Side-chain swaps in a nanobody directed at a Lactococcus fujiensis acetyltransferase

The site on this Lactococcus fujiensis acetyltransferase posed a problem of mixed chemistry. Acidic and basic side chains lay among aliphatic and small polar ones, across strands and loops, so a binder had to cover nonpolar surface while accommodating charges of both signs. All structures and outcomes here were model predictions, and experiments might show different effects.

Target sequence, possibly one domain of the enzyme: MKKIFNVITKIKKNRIKKRFGRTGDNFDIATDIALIGGQYISVGNNFLCGARSTIGAWDTYASQKYTPEILIGDNVRINSDLYITAINRITIGNNVLLGRNILITDNSHGSGTEQDFQVAPSLRKLCSKGEVHIEDNVWIGNNAVVLPNVTIGESSIIGANSVVTKNIPPKSVAVGNPAHIVVK

Starting nanobody: QVQLVESGGGLVQAGDSLRLSCAASGRTLLIRSMAWFRQAPGKEREFVAAIDARDGTTYYADSVRGRFTISKDNAKNTVNLRMNSLKSEDTAIYYCAAKPVKNTGPPDDEGSYAYWGQGTQVTVSS

In silico complex, binder last:
Amino acid sequence: MKKIFNVITKIKKNRIKKRFGRTGDNFDIATDIALIGGQYISVGNNFLCGARSTIGAWDTYASQKYTPEILIGDNVRINSDLYITAINRITIGNNVLLGRNILITDNSHGSGTEQDFQVAPSLRKLCSKGEVHIEDNVWIGNNAVVLPNVTIGESSIIGANSVVTKNIPPKSVAVGNPAHIVVK
Amino acid sequence: QVQLVESGGGLVQAGDSLRLSCAASGRTLLIRSMAWFRQAPGKEREFVAAIDARDGTTYYADSVRGRFTISKDNAKNTVNLRMNSLKSEDTAIYYCAAKPVKNTGPPDDEGSYAYWGQGTQVTVSS
Repeated sequence: MKKIFNVITKIKKNRIKKRFGRTGDNFDIATDIALIGGQYISVGNNFLCGARSTIGAWDTYASQKYTPEILIGDNVRINSDLYITAINRITIGNNVLLGRNILITDNSHGSGTEQDFQVAPSLRKLCSKGEVHIEDNVWIGNNAVVLPNVTIGESSIIGANSVVTKNIPPKSVAVGNPAHIVVK
Repeated sequence: QVQLVESGGGLVQAGDSLRLSCAASGRTLLIRSMAWFRQAPGKEREFVAAIDARDGTTYYADSVRGRFTISKDNAKNTVNLRMNSLKSEDTAIYYCAAKPVKNTGPPDDEGSYAYWGQGTQVTVSS
């Protein structure tokens, strides 16, 4: 019956909510998300996260320890299929819209040293070249990638299929791989 | 977006102790660190102490190391400065400051702190 299904879904959503370190009012999340390190993840009011997303804050990988943080502000809407992972720090401000199938990461498997080349990728320790900060009022289009050590300035737009490798100034439109500013 | 309110200032005798508190409200989840700065009459504002919001690491100016202790109470969103063995040269207005997560730099970089309280007067008489 629809009533029983709705109650089960609400129970599942509440169980997921409790795994976050902090949540605000009007929290809504799909029940099929993968959550790692929820205690290190905080979201503000009116958070919405669609289906098949992975939200991971890793405090351990390949026998290494990290102090991850993912901090998300108010009125953040994530469409679906987000893949966000942190070993360092990722912040998302207020009124941010994320499209579908976006990758946001502050880390990589190794750092490309000669020692790393001697080790299979999955056995390399995770390294962070720097934090990721997505400021207020940013819109990130479908299939975009945000790489480590990037700040996307307030009110900027990241075009679909873009790969952001460097800071984006506020109130800018960036597109491409690697992403570049197309509107001043 | 972050409001800081200091309390606990006052007039004390040299050698006394005093405890300052800073209550933070608003978008406190986006604070990287909190710090105390002070400004004596006719002098530039100077760094006193800082505490990292994530891991609790503390930093102190040489002039206060061993006498002052900075601590945080995450449940109350407050940062405290316990000042022991006060000297007349500690007389100043003490300001609470907060560094947003997007700002980096060393703990004593005044320009990296975006939010400031109104200040609280500490006067140490000899």

Numbering ran sequentially along each chain, without an antibody scheme. The binder initially made contact through Arg27, Leu29 and Arg32 in CDR1, Arg54 in CDR2, and Val101 and Lys102 in CDR3. Every swap was made in the binder, and each trial was compared with the best design so far, called the template.

Trial 1 swapped Leu29 to Asp and Val101 to Lys. Leu29 had rested against target Arg22, and Val101 against target Arg89, Thr91 and His133. The pair appeared to compromise predicted binding and was dropped. No reliable pose emerged. A lysine near Arg89 may have been repelled, although the aspartate could also have contributed.

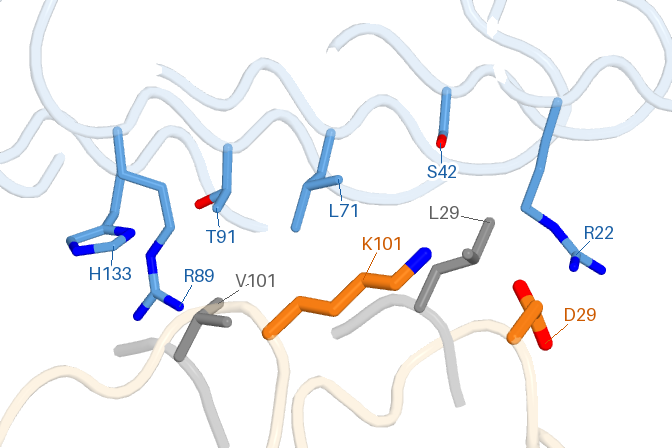
Leu29 to Asp and Val101 to Lys with target Arg22, Arg89, Thr91 and His133, showing old side chains in gray, new ones in orange and target residues in blue. In every panel, a dashed line is a polar contact in that particular model; the text follows the consensus of the predictions, so the two can differ.

Trial 2 swapped Arg54 to Lys and Val101 to Asn. Arg54 had hydrogen-bonded to the backbone of target Thr67 and Asn88 and lain against Glu69, close to the like-charged Arg89. Predicted affinity turned out lower, and the template stayed. The variant could not be placed with confidence. Lysine preserved the charge, whereas asparagine put a polar amide where valine had packed, a possible but unisolated cause.

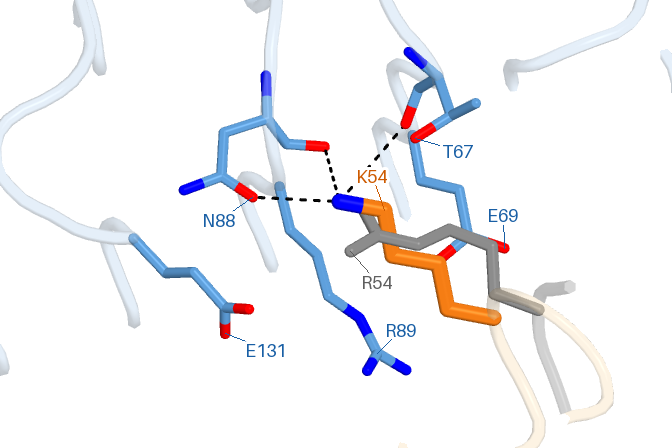
Arg54 to Lys with target Thr67, Glu69, Asn88 and Arg89.

Trial 3 swapped Arg54 to Leu and Val101 to Tyr, at the same two contact points. In the model, the pair likely disfavored complex formation, and it was discarded. The placement was again uncertain. Leucine had no side-chain donor for the target backbone, and tyrosine may have been too large for valine's space.

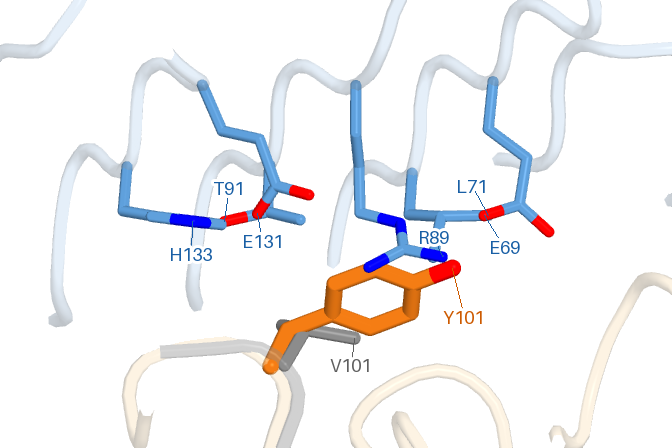
Val101 to Tyr, laid onto the template's pose, with target Arg89, Thr91 and His133.

Trial 4 swapped Leu30 to Trp in CDR1, where leucine had only grazed target Thr91. The swap appeared to boost predicted binding greatly, and the variant became the template. Trp30 lay across target Leu71, Ile72, Gly73 and Thr91. Its broad indole ring probably covered strand surface that leucine had left exposed, with the adjoining glycine allowing a close approach. The gain came although binder Arg27 lost a salt bridge to target Asp136 and binder Val101 eased away from target His133.

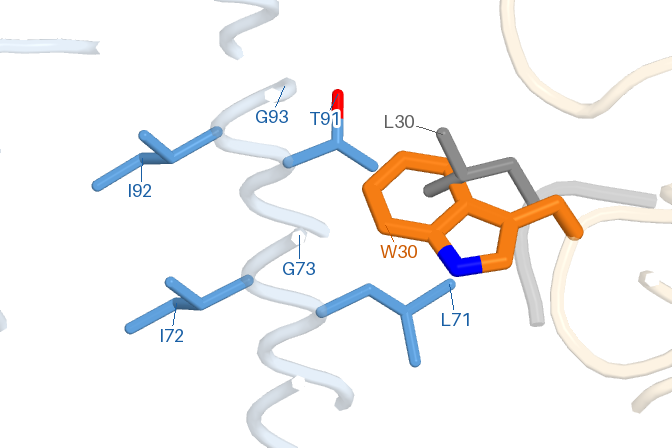
Leu30 to Trp with target Leu71, Ile72, Gly73 and Thr91.

Trial 5 swapped Arg54 to Ser and Val101 to Tyr. Arg54 had kept its backbone bonds and now also bonded to target Asn88 itself and leaned on Arg89, while Val101 lightly brushed Leu71, Arg89, Thr91, Glu131 and His133. Computed affinity turned out far lower, and neither swap was kept. No dependable pose resulted. Serine was probably too short to reach arginine's partners, but the bulky tyrosine could equally have been responsible.

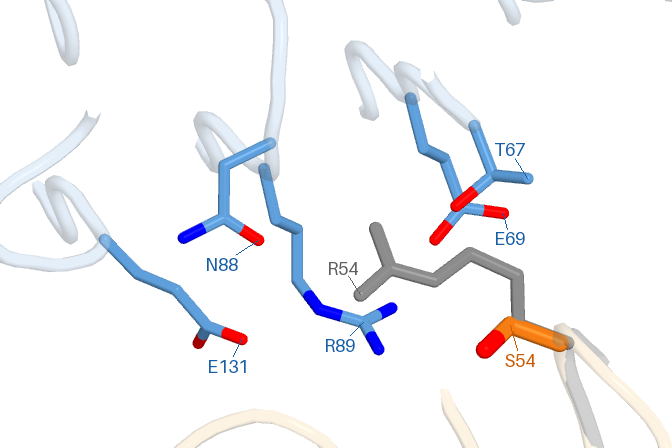
Arg54 to Ser, laid onto the template's pose, with target Thr67, Glu69, Asn88 and Arg89.

Trial 6 swapped Arg32 to Met and Val101 to Asp. Arg32 had formed a salt bridge with target Glu131 near Arg89, and Val101 had lightly touched both. The pair was predicted to disfavor complex formation strongly and was dropped. The model found no convincing arrangement. Methionine could not form the bridge, and aspartate added a negative charge near Glu131, so either could have done harm.

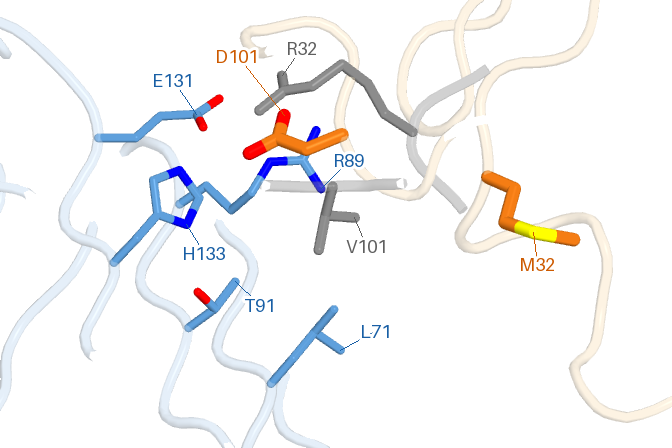
Arg32 to Met and Val101 to Asp, laid onto the template's pose, with target Arg89, Thr91 and Glu131.

Trial 7 swapped Arg27 to His, replacing a residue that had skimmed target Gly73 and Asn94. The swap appeared neutral for predicted binding, and the template was retained. His27 made no lasting contact, which suggested that this position lay at the rim and contributed little.

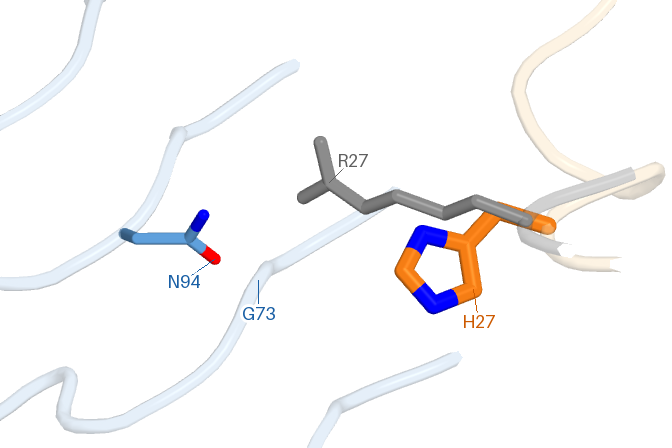
Arg27 to His with target Gly73 and Asn94.

Trial 8 swapped Arg32 to Gln and Val101 to Tyr, altering the partner of target Glu131 and the light contact around Thr91. Modelled affinity turned out much lower, and the variant was set aside. It had no credible pose. Glutamine offered hydrogen bonds but no charge to pair with Glu131, though the tyrosine again confounded the interpretation.

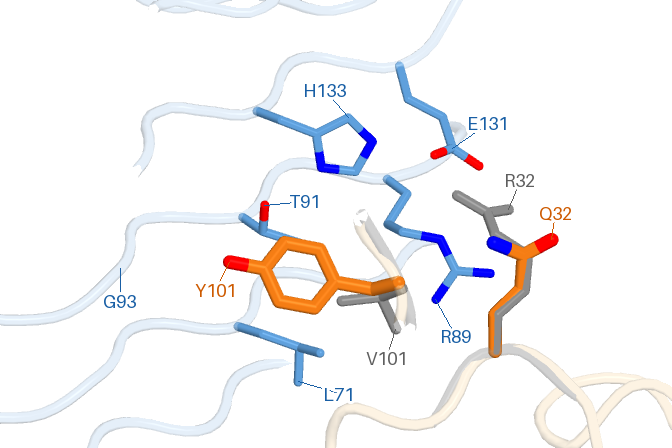
Arg32 to Gln and Val101 to Tyr, laid onto the template's pose, with target Arg89, Thr91, Glu131 and His133.

Trial 9 swapped Leu29 to Trp and Trp30 to Tyr. Leu29 had contacted target Arg22, and Trp30 the patch around Leu71. The pair likely left complex formation essentially unaffected in the model and was not adopted. Trp29 still rested on Arg22, while Tyr30 covered Leu71 and hydrogen-bonded to the Ile72 backbone. Binder Arg27 gained a salt bridge to target Asp74, and binder Val101 settled against Leu71. A smaller aromatic ring thus seemed workable at position 30, perhaps because the new contacts offset its narrower coverage.

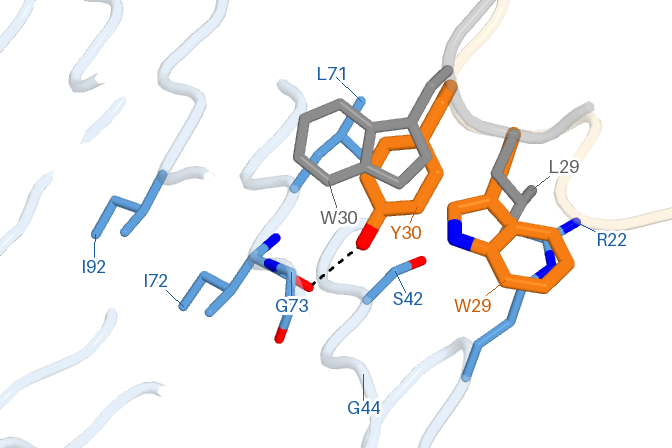
Leu29 to Trp and Trp30 to Tyr with target Arg22, Leu71, Ile72 and Gly73.

Trial 10 swapped Arg32 to Lys and Arg54 to Glu. The arginines had engaged target Glu131 and the backbone of Thr67 and Asn88, respectively. The pair appeared to compromise predicted binding severely and was discarded. No pose could be assigned with confidence. Glutamate could not donate the backbone hydrogen bonds and would have faced the acidic target Glu69. Whether lysine alone could serve at position 32 remained unknown.

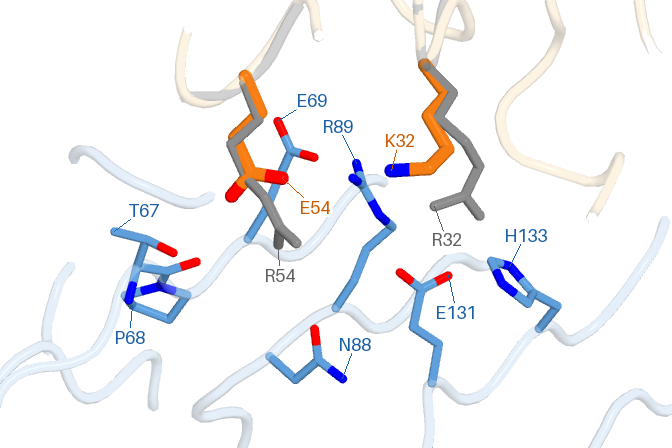
Arg32 to Lys and Arg54 to Glu, laid onto the template's pose, with target Thr67, Glu69, Asn88 and Glu131.

Trial 11 swapped only Arg32 to Trp, at the salt bridge to target Glu131. Predicted affinity turned out far lower, and the template stayed. The complex could not be modelled reliably. As a single swap, this pointed directly to position 32. Ending the repulsion from target Arg89 apparently did not compensate for the lost bridge, the added bulk or both.

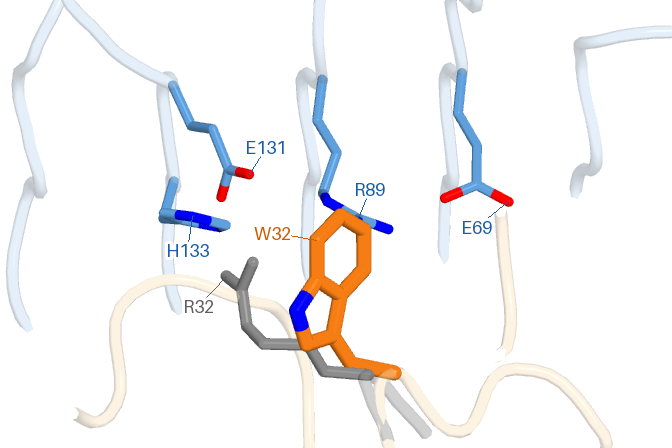
Arg32 to Trp, laid onto the template's pose, with target Arg89, Glu131 and His133.

Trial 12 swapped Leu29 to Ile and Thr104 to Gln. Leu29 had lain against target Arg22, while Thr104 in CDR3 had no consistent partner. The pair was predicted to favor complex formation, and both swaps entered the template. Ile29 kept the Arg22 contact, Gln104 just reached target Glu131 and His133, and binder Val101 settled against target Leu71. These small changes did not clearly explain the gain, and neither swap could be credited alone.

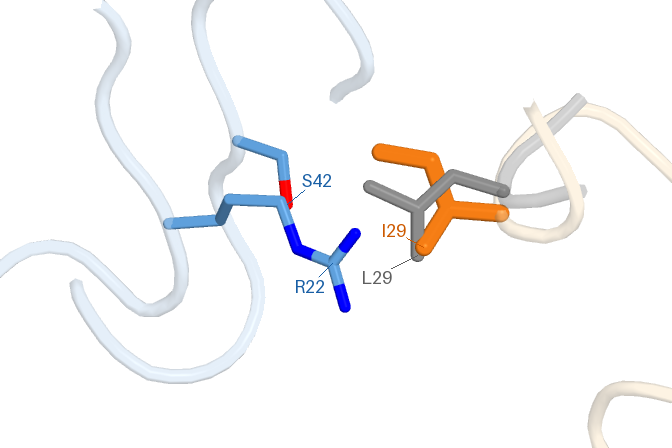
Leu29 to Ile with target Arg22 and Ser42.

Trial 13 swapped Arg32 to Val and Val101 to Ile. Arg32 had still paired with target Glu131, and Val101 had sat against Leu71, Arg89 and Thr91. The swaps appeared to compromise predicted binding heavily and were dropped. No trustworthy pose remained. Isoleucine added only one carbon, so the lost salt bridge was the more plausible cause.

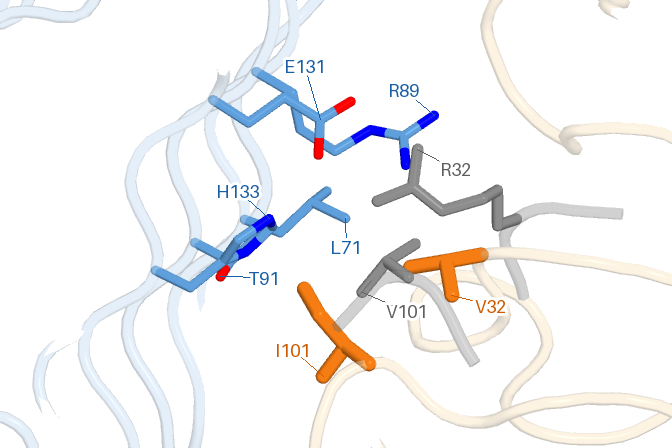
Arg32 to Val and Val101 to Ile with target Leu71, Arg89, Thr91 and Glu131.

Trial 14 swapped Arg27 to Gln, where arginine had made glancing contact with target Gly73, Asp74 and Asn94. Computed affinity turned out about the same, and the template was kept. Like histidine before it, Gln27 found no steady partner, again suggesting that the charge here was dispensable.

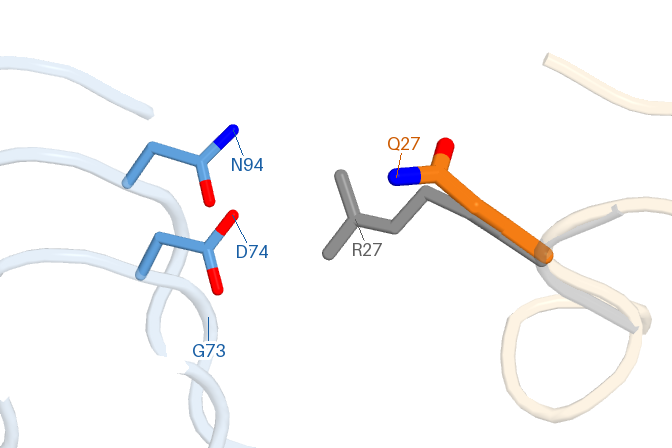
Arg27 to Gln with target Gly73, Asp74 and Asn94.

Trial 15 swapped Trp30 to Leu, restoring the original residue over target Leu71, Ile72, Gly73 and Thr91. The reversal was predicted to disfavor complex formation sharply, and Trp30 stayed. The variant lacked a well-defined pose. Together with trial 4, this suggested that hydrophobicity alone was insufficient and that the patch needed a broad, flat ring.

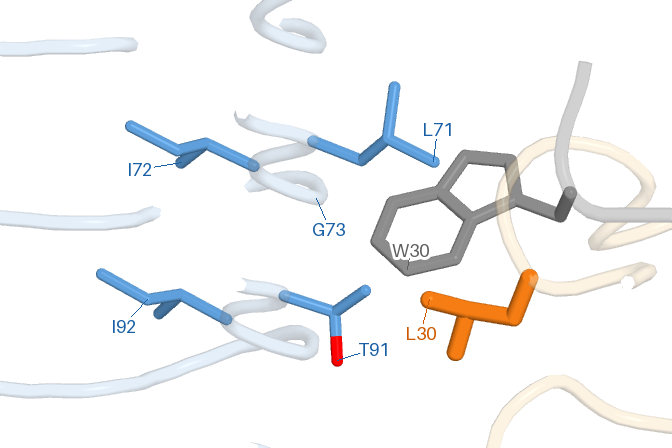
Trp30 to Leu with target Leu71, Ile72, Gly73 and Thr91.

Trial 16 swapped Arg27 to Gln and Val101 to Ile, changing the rim contact near target Asp74 and the packing against Leu71, Arg89 and Thr91. The pair appeared neutral for predicted binding and was not carried forward. Gln27 had no regular partner, and Ile101 rested only on Arg89. This tolerance of isoleucine further implicated Arg32 to Val in trial 13.

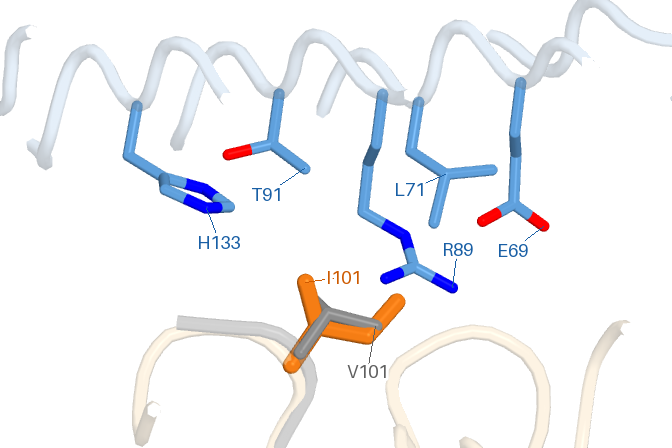
Val101 to Ile with target Leu71, Arg89 and Thr91.

Trial 17 swapped Ile29 to Val and Trp30 to Ala, shortening the residues on target Arg22 and the Leu71 patch. Modelled affinity turned out much lower, and the template stood. The model could not settle on a placement. Given trial 15, losing the ring was probably sufficient, although the valine was not tested separately.

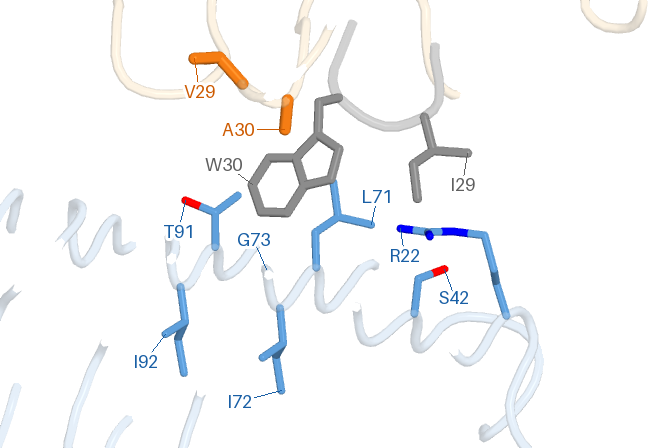
Ile29 to Val and Trp30 to Ala with target Arg22, Leu71, Gly73 and Thr91.

Trial 18 swapped Ile29 to Glu and Arg54 to Lys. Ile29 had touched target Arg22, and Arg54 had hydrogen-bonded to Asn88 and the backbone of Thr67 and Asn88. The pair likely favored complex formation in the model, and both swaps were kept. Glu29 lay against Arg22 and Leu71 and formed a salt bridge with Arg22. Lys54 preserved arginine's bonds, added one to Thr67, and nestled against Thr67, Glu69 and Arg89, while binder Asp55 also met Thr67. Charge pairing and a closer CDR2 fit may both have helped, but their shares were unresolved. In hindsight, the swaps at position 101 became the stronger suspects in trials 1 and 2, although that template lacked Trp30 and aspartate is shorter than glutamate.

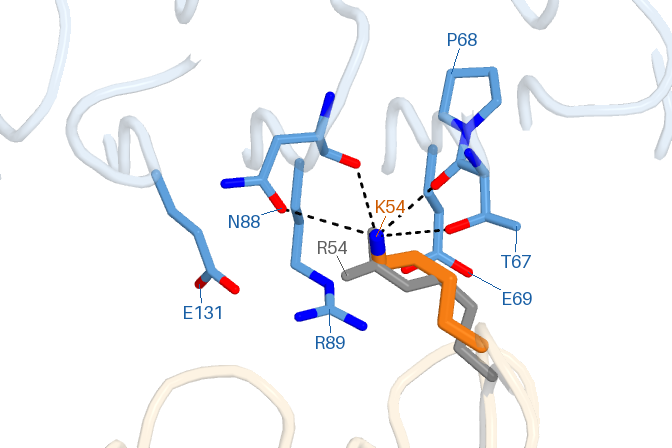
Arg54 to Lys with target Thr67, Glu69, Asn88 and Arg89.

The best design overall came from trial 18 and differed from the start by Leu29 to Glu, Leu30 to Trp, Arg54 to Lys and Thr104 to Gln. It was predicted to bind far better than the starting nanobody, with moderate confidence in the modelled interface.

Final nanobody: QVQLVESGGGLVQAGDSLRLSCAASGRTEWIRSMAWFRQAPGKEREFVAAIDAKDGTTYYADSVRGRFTISKDNAKNTVNLRMNSLKSEDTAIYYCAAKPVKNQGPPDDEGSYAYWGQGTQVTVSS

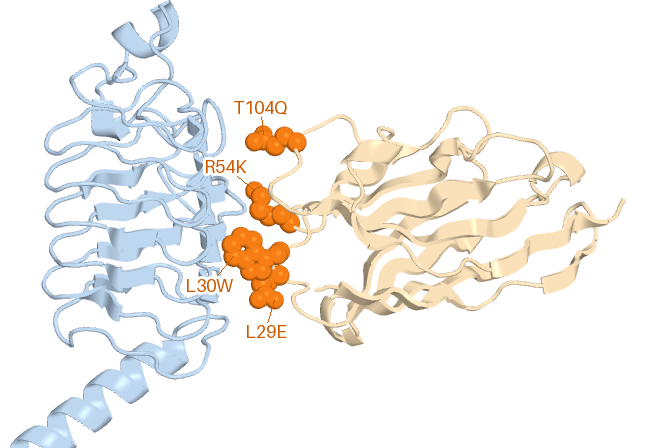
The whole final complex, with the target in pale blue, the binder in pale orange and side chains that differ from the start as orange spheres.

The predictions favored, most clearly, an aromatic ring at binder position 30 over target Leu71, Ile72, Gly73 and Thr91, and arginine at position 32 to pair with target Glu131. They also favored a long, basic hydrogen-bond donor at position 54 for target Thr67 and Asn88, and a compact aliphatic residue at position 101 against target Arg89. Position 29 accepted several side chains against target Arg22, with glutamate adding a salt bridge. Position 27 seemed permissive despite its final salt bridge to target Asp74, and the contribution of Gln104 remained uncertain. The predictions argued against leucine or alanine at position 30 and against replacing Arg32. On the weaker evidence of paired swaps, they also discouraged short, nonpolar or acidic residues at position 54 and charged, polar or aromatic ones at position 101.